# Reading a nanobody interface on ribosomal protein bL17

The target is large ribosomal subunit protein bL17 from Rubrobacter xylanophilus: MRHAKRGRKLGRDAAHRNLMLGTMAGQLITHGRIKTTEAKAKELRGVVDRLINIAKRDDLHARRQAVKVLKDKRVVRHLFEEVAPDLDDRTSGYTRILKLGPRQGDGAEQVYLELVNHRVE

The starting binder is a nanobody (VHH): QVQLVESGGGMVQPGGSLRLSCAASGFTVGRHWMSWVRRAPGKGPEWVSYIYSYDGETLYADSVKGRFTISRDNAKNTLYLQMNSLKPEDTALYYCARIRSRTREPKYWGQGTQVTVSS

The predicted pose of the binder on its target:
């Protein structure tokens, strides 16, 4: 049953990637900025934009949706009560990418991914 | 669009009381850090009080502690400042402000309501 084995492997790989993206999103929400590769930052941007749009509706269903992604209720509280309210004057473009150049070793483009209201001090 | 409209100012004798109101529209008051700020004649803005989003914890400038009380009514979407034991130095134009929680900077202000404390 080759296809069944491949399906299970692909499902496990997707679950691992979703957990990684959720963890990284939590780090971004908590700290306002993270250092990562450009490829990961572009994928993470979509996850974070969705989370911020969810958090504009402050109800129990929206909070439960965010918990499914972020896992950590303290991070979800921070998203809903601190991050999203400051961004109520826009509907998109909640993050920016600041290029840092290629890293040593594999040459991957390094970036900061940050919330647009992040303080640089 | 975000609007803040202050009211309740007027003339009062020293020792008197006033209650200021700030009607908010275009956003939910309880989701934001809100503040009262005053500007005395010839002076720059002086923060008076804050009320935090959600839990409603409050802070006061030392000059008004024990005399002023900030509060909100989320159902009416309105911020209040109860001012007791008023002094001539409380004379100012009082503004309601919405504060960015991450940067602690005011984002929106009303036009203000005048409070005058004099004999």
């Amino acid at each position: 049953m080759r296809h069944a084995k491949r399906g299970r492997k692909l499902g496990r790989d997707a679950a691992h990637r979703n957990l990684m993206l959720g963890t990284m999103a939590g780090q971004l929400i908590t700290h306002g900025r993270i250092k990562t590769t450009e490829a990961k930052a572009k994928e993470l941007r979509g996850v974070v934009d969705r989370l911020i749009n969810i958090a504009k509706r402050d109800d129990l269903h929206a909070r439960r949706q965010a918990v499914k992604v972020l896992k950590d209720k303290r991070v979800v509280r921070h998203l809903f009560e601190e991050v999203a309210p400051d961004l109520d004057d826009r509907t998109s473009g909640y993050t920016r990418i600041l290029k840092l150049g290629p890293r040593q070793g594999d040459g991957a483009e390094q970036v900061y991914l940050e919330l647009v209201n992040h303080r640089v001090e | 669009q975000v609007q803040l409209v202050e009211s309740g100012g007027g003339m009062v004798q020293p020792g008197g009381s006033l209650r200021l109101s700030c009607a908010a529209s275009g956003f939910t008051v309880g989701r934001h850090w809100m503040s009262w700020v005053r500007r005395a004649p010839g002076k720059g803005p002086e923060w008076v009080s804050y009320i935090y989003s959600y839990d409603g914890e409050t802070l006061y400038a030392d000059s008004v502690k024990g005399r002023f009380t900030i509060s909100r009514d989320n159902a009416k979407n309105t911020l209040y400042l109860q001012m007791n034991s008023l002094k001539p130095e409380d004379t100012a134009l009082y503004y309601c402000a919405r504060i960015r929680s991450r940067t602690r900077e005011p984002k929106y202000w009303g036009q203000g309501t005048q409070v005058t404390v004099s004999s």

The target site centres on an acidic helical stretch containing F80, E81, E82, P85 and D86, followed by loop residues D88 and D89. It also includes A55 to D58 and the tail from N117 to V120. Numbering is sequential along each chain and follows no antibody scheme.

Initially, the binder's R31 in CDR1 and Y54 in CDR2 engage the area around target D58, while CDR3 reaches target E82, D86, D88, D89 and R119. All structures and outcomes here come from computation, not from measurements of binding. Each trial is compared with the parent sequence, the best design so far.

## CDR1 and CDR3 along the acidic stretch

Trial 1. What happens when H32Y and R100Y put tyrosines into CDR1 and CDR3?

Result: The pair is predicted to be beneficial and enters the parent sequence. Y32 keeps the histidine's contact with target P85 and adds packing and a hydrogen bond with target D88. Y100 rests against target D86, which the arginine only grazed. Elsewhere, binder S53 gains a hydrogen bond to the backbone of target E81, while binder R31 loses its salt bridge to target D58. Neither mutation can be credited alone.

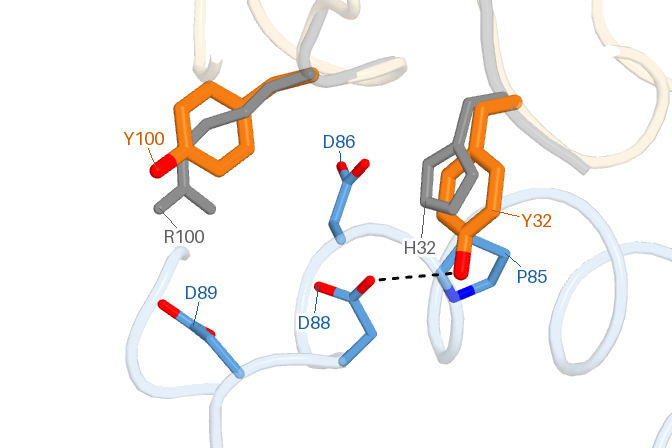
H32Y and R100Y, with old side chains in gray, new ones in orange, and target P85, D86, D88 and D89 in blue. Only one of the repeated predictions is pictured each time, with dashes for its possible hydrogen bonds; the text counts only contacts that most of the models share.

Trial 2. What does removing a CDR3 side chain with S101G do?

Result: Predicted affinity falls, so S101 stays. The serine hydroxyl hydrogen-bonds to target D86 and the backbone of target E82. Glycine retains only the bond from its own backbone to D86, and may also loosen the loop.

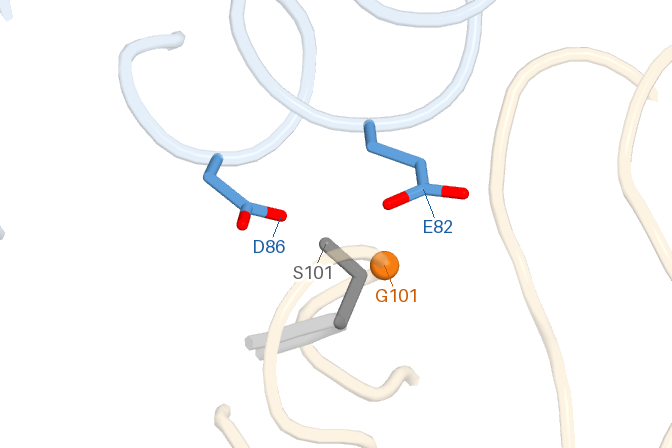
S101G beside target E82 and D86.

Trial 3. How does a small amide compare with an aromatic ring in Y100N?

Result: This is a large predicted loss, and Y100 remains. The tyrosine lies against target D86, whereas the asparagine variant cannot be placed reliably on the target. Losing the ring's packing surface is a plausible cause.

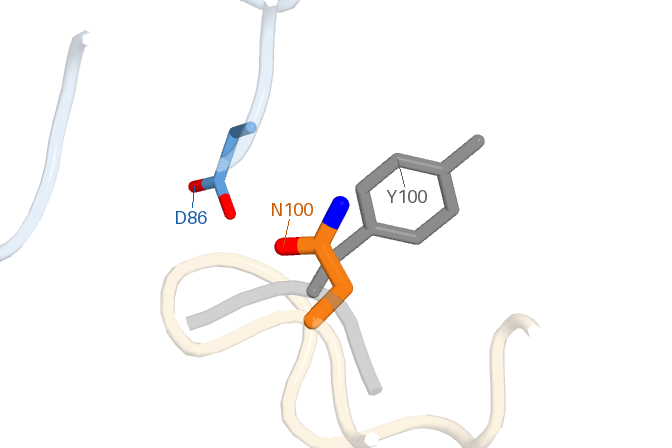
Y100N with target D86.

Trial 4. What if Y32H restores the CDR1 histidine while R102V puts valine into CDR3?

Result: The variant is more likely to bind, by the model, and becomes the parent sequence. H32 keeps target P85 but gives up target D88. Valine preserves the arginine's hydrogen bond to target D86, which comes from the binder's backbone. Binder Y100 and E105 now meet target V120, and E105 loses its salt bridge to target R119. Better packing against the tail may explain the gain, though the mutations' effects are not separated.

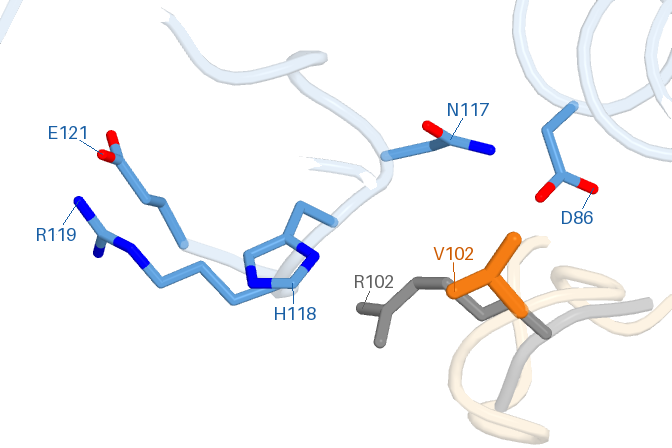
R102V near target D86, N117, H118, R119 and E121.

Trial 5. How does a larger ring fare in CDR3 with Y100W?

Result: It is predicted to be strongly deleterious and is set aside. Tryptophan touches target D86 and V120, as tyrosine does, and adds target N117. These contacts do not explain the loss, but tyrosine now outperforms both a smaller and a larger replacement.

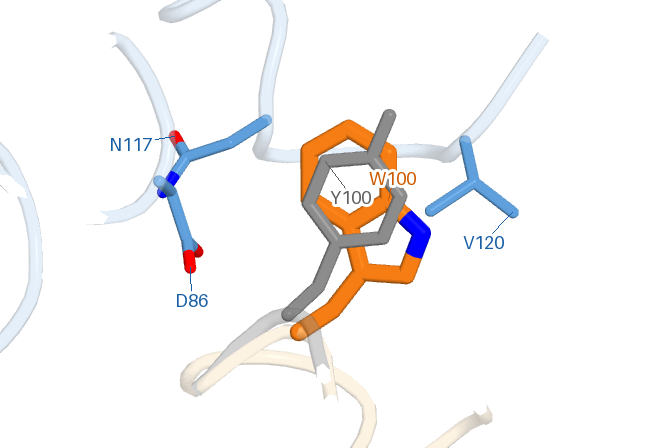
Y100W with target D86, N117 and V120.

## CDR2 and its neighbouring loops near target E81, E82 and D86

Trial 6. What follows when Y52K places a positive charge in CDR2?

Result: Predicted affinity rises, and K52 is carried forward. The tyrosine has no consistent target contact, and the lysine only brushes target E82, against which binder W33 now packs. The charge may suit this acidic surface even without a salt bridge.

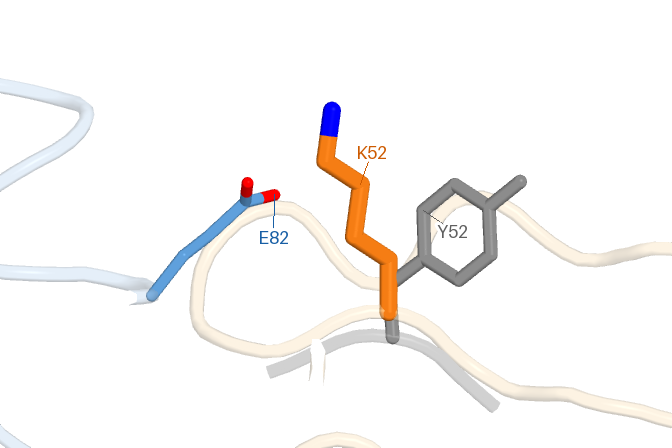
Y52K near target E82.

Trial 7. And what does a lysine do in CDR3, as V102K?

Result: Predicted affinity falls sharply, so V102 stays. In this parent sequence, valine lightly touches target D86, N117 and H118; lysine just reaches target D86 and R119. Binder E105 regains its salt bridge to R119, but binder Y100 and T103 lose target V120, and binder W33 loses its packing against target E82. Together with trial 4, this suggests that a long cationic side chain here disturbs neighbouring packing.

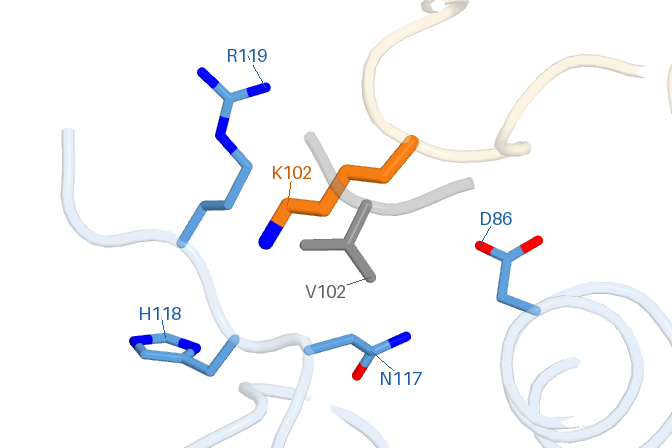
V102K among target D86, N117, H118 and R119.

Trial 8. What is the effect of combining W33A in CDR1 with S53E in CDR2?

Result: The pair is predicted to be very harmful and is dropped. In the parent sequence, W33 packs against and hydrogen-bonds to target E82, while S53 bonds to the backbone of target E81. The model finds no dependable arrangement for the variant. Either removing the ring or bringing another acid near these glutamates could be responsible.

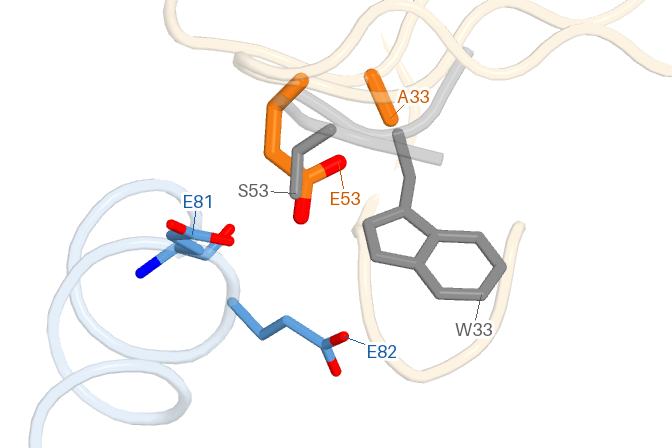
W33A and S53E with target E81 and E82.

Trial 9. How much does the extra methyl group of S53T matter?

Result: It brings a large predicted loss, and serine is retained. Threonine keeps the bond to the backbone of target E81. Binder R31 and H32 gain contacts with target D58 and D88 respectively, while binder K107 loses its salt bridge to D88. The branched side chain may shift how the binder sits, but the contacts do not clearly explain so large an effect.

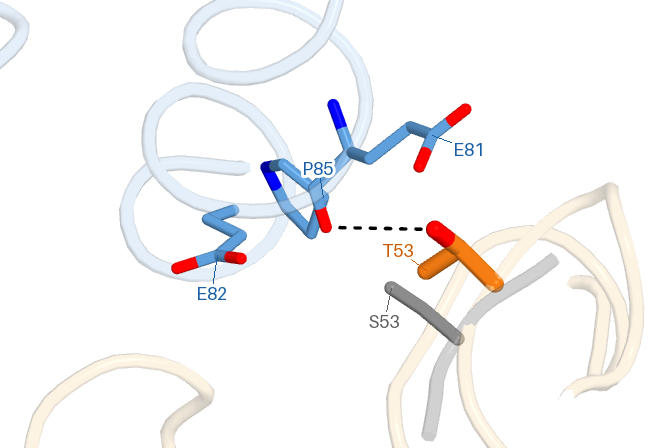
S53T beside target E81, E82 and P85.

Trial 10. What happens when S101R brings an arginine to the middle of CDR3?

Result: The variant is far less likely to bind, by the model, and is not kept. Arginine forms a salt bridge with target E82 but gives up serine's hydrogen bonds to target D86 and the E82 backbone. Binder W33, S53 and Y100 also lose contacts along the helix, suggesting that the long side chain is hard to accommodate.

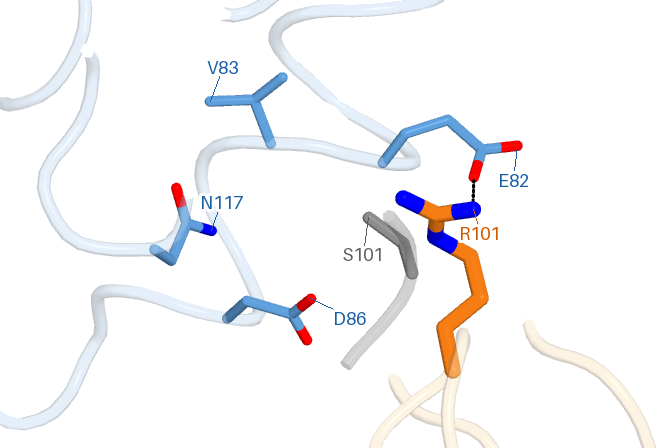
S101R with target E82, V83, D86 and N117.

Trial 11. What about S101Y, which carries its hydroxyl on a ring?

Result: This mutation is predicted to be deleterious, leaving the parent sequence unchanged. Tyrosine spreads across target H78, E82, V83 and D86 and hydrogen-bonds to H78. Its backbone still bonds to D86, but the serine hydroxyl's bonds are gone, and broader packing apparently does not replace them.

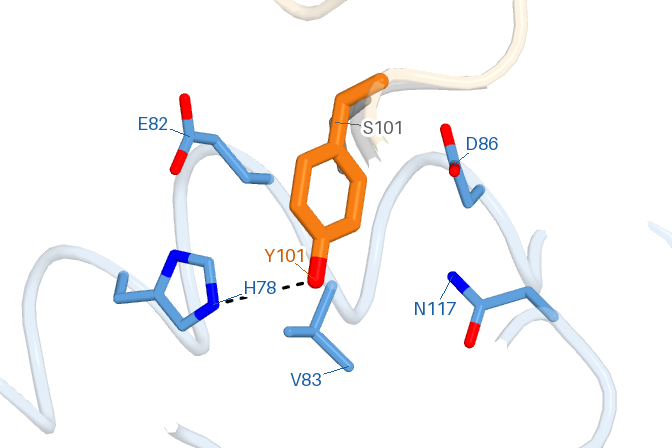
S101Y with target H78, E82, V83, D86 and N117.

## The flanks at target D58 and the tail

Trial 12. How does CDR2 respond to S53V together with Y54R?

Result: Predicted affinity drops steeply, and neither mutation is kept. The variant has no trustworthy modelled placement. Valine lacks the hydroxyl that bonds to the backbone of target E81, and arginine replaces a tyrosine that lies against target D58 and E81 and hydrogen-bonds to D58. Either change could matter.

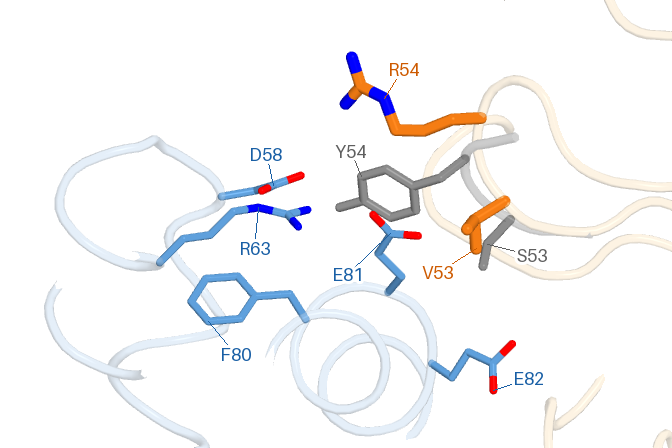
S53V and Y54R, laid onto the parent sequence's pose, with target D58, R63, F80, E81 and E82.

Trial 13. What does the smaller ring of Y54H do?

Result: It is predicted to be harmful, so Y54 stays. Histidine keeps the hydrogen bond to target D58 and the contact with target E81. It no longer packs against D58, although binder R31 now does. Tyrosine's larger ring may span this patch better.

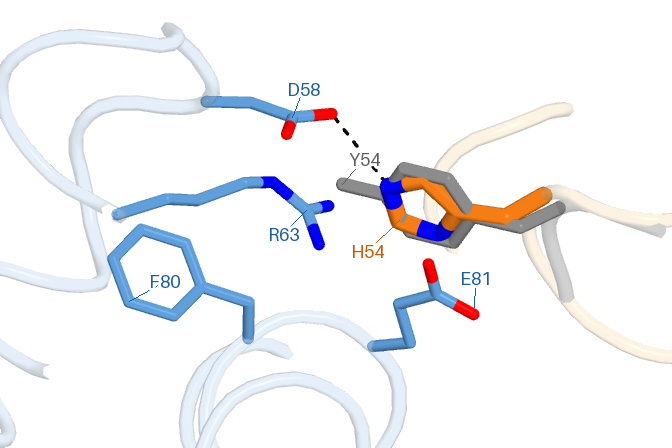
Y54H with target D58, R63, F80 and E81.

Trial 14. What comes of lengthening a polar CDR3 side chain with T103Q?

Result: The outcome is a predicted loss, and T103 remains. Threonine sits against target V120, whereas glutamine meets target R119 and hydrogen-bonds to the backbone of target N117. Binder Y100 and E105 also lose V120, and binder W33 stops packing against target E82. As in trial 7, new polar bonding seems a poor trade for packing around V120.

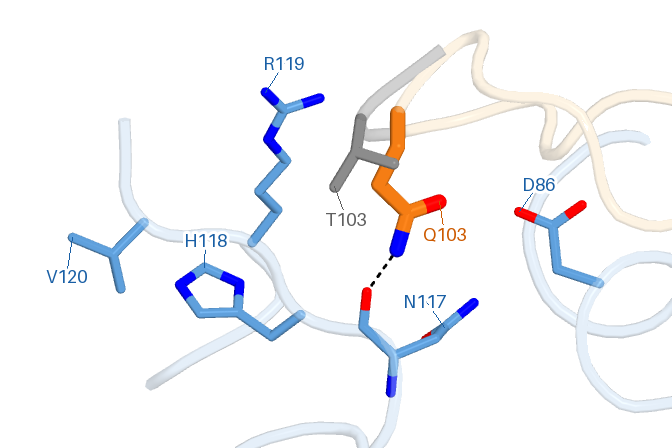
T103Q near target D86, N117, H118, R119 and V120.

## CDR1 and the centre of CDR3

Trial 15. What happens when V29F enlarges a hydrophobic residue in CDR1?

Result: The mutation is predicted to be helpful and joins the parent sequence. Neither side chain makes lasting contact with the target. However, binder H32 gains a hydrogen bond to target D88, and the backbone of binder V102 bonds to target D86. Binder W33 loses its packing against target E82, and binder S53 its bond to target E81. The benefit is probably indirect, perhaps through the shape of CDR1.

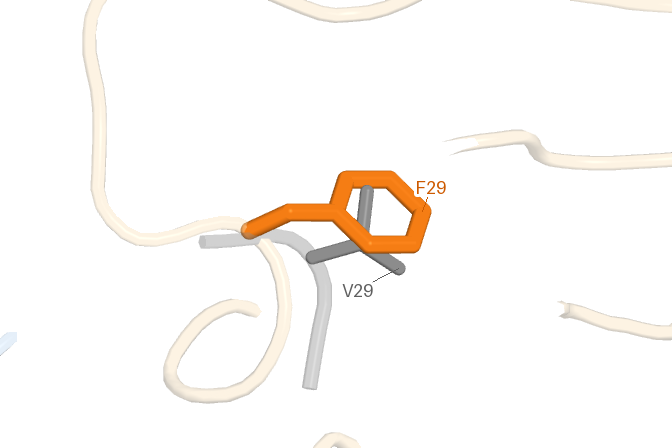
V29F, with no target residue close enough to be drawn.

Trial 16. How does S101R fare with F29 in place?

Result: It is again predicted to be strongly deleterious, and S101 stays. This time arginine forms its salt bridge with target E82 while preserving the bond to the E82 backbone and its own backbone bond to target D86. The side-chain bond to D86 is still lost, as with every replacement tried here. Binder H32 and R98 also lose their bonds to target D88, and binder Y100 loses target V120.

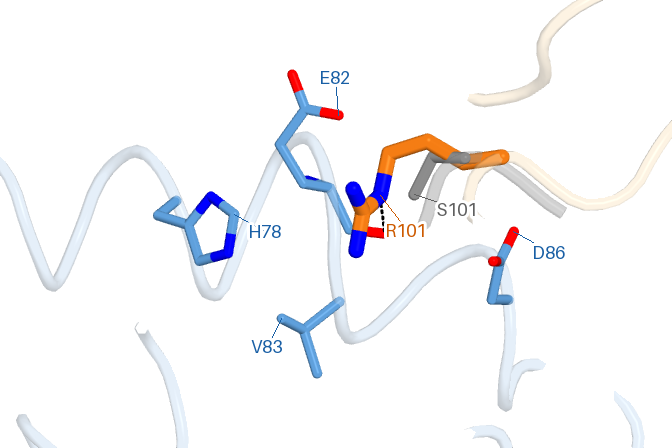
S101R with target H78, E82, V83 and D86.

## The whole interface

The best design carries V29F, Y52K, R100Y and R102V, a large predicted gain over the start: QVQLVESGGGMVQPGGSLRLSCAASGFTFGRHWMSWVRRAPGKGPEWVSYIKSYDGETLYADSVKGRFTISRDNAKNTLYLQMNSLKPEDTALYYCARIYSVTREPKYWGQGTQVTVSS

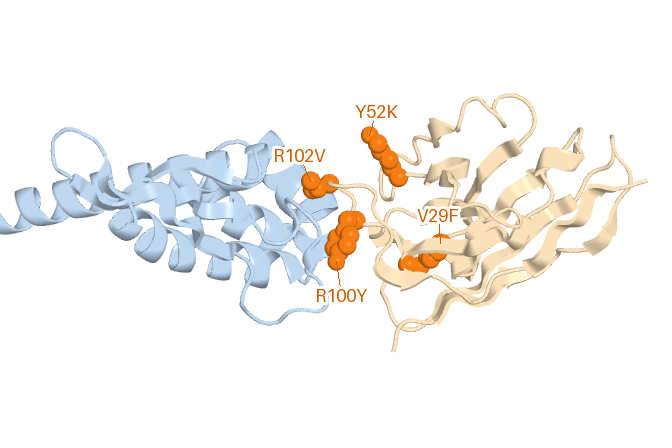
The final complex, with the target in pale blue, the binder in pale orange and side chains that differ from the start as orange spheres.

The predictions favor a CDR3 that fits closely around target D86: tyrosine at 100 for packing, a small hydrogen-bonding serine at 101, and a compact valine at 102 whose backbone also bonds to D86. Binder Y100, T103 and E105 gather around target V120. Binder R98 and K107 supply positive charge for target D88, with K107 also reaching target D89.

In the other binder loops, R31 hydrogen-bonds to the backbone of target A55, K56 and F80, H32 meets target P85 and D88, and tyrosine at 54 spans target D58 and E81. The predictions also prefer serine at binder position 53, along with phenylalanine at 29 and lysine at 52 despite their scant direct contact.

They disfavor replacing binder S101, swapping Y54 or Y100 for the alternatives tried, branching at 53, and long side chains at 102 or 103. Although the site is acidic, an added salt bridge is not predicted to pay when it costs hydrogen bonding to target D86 or packing around target V120.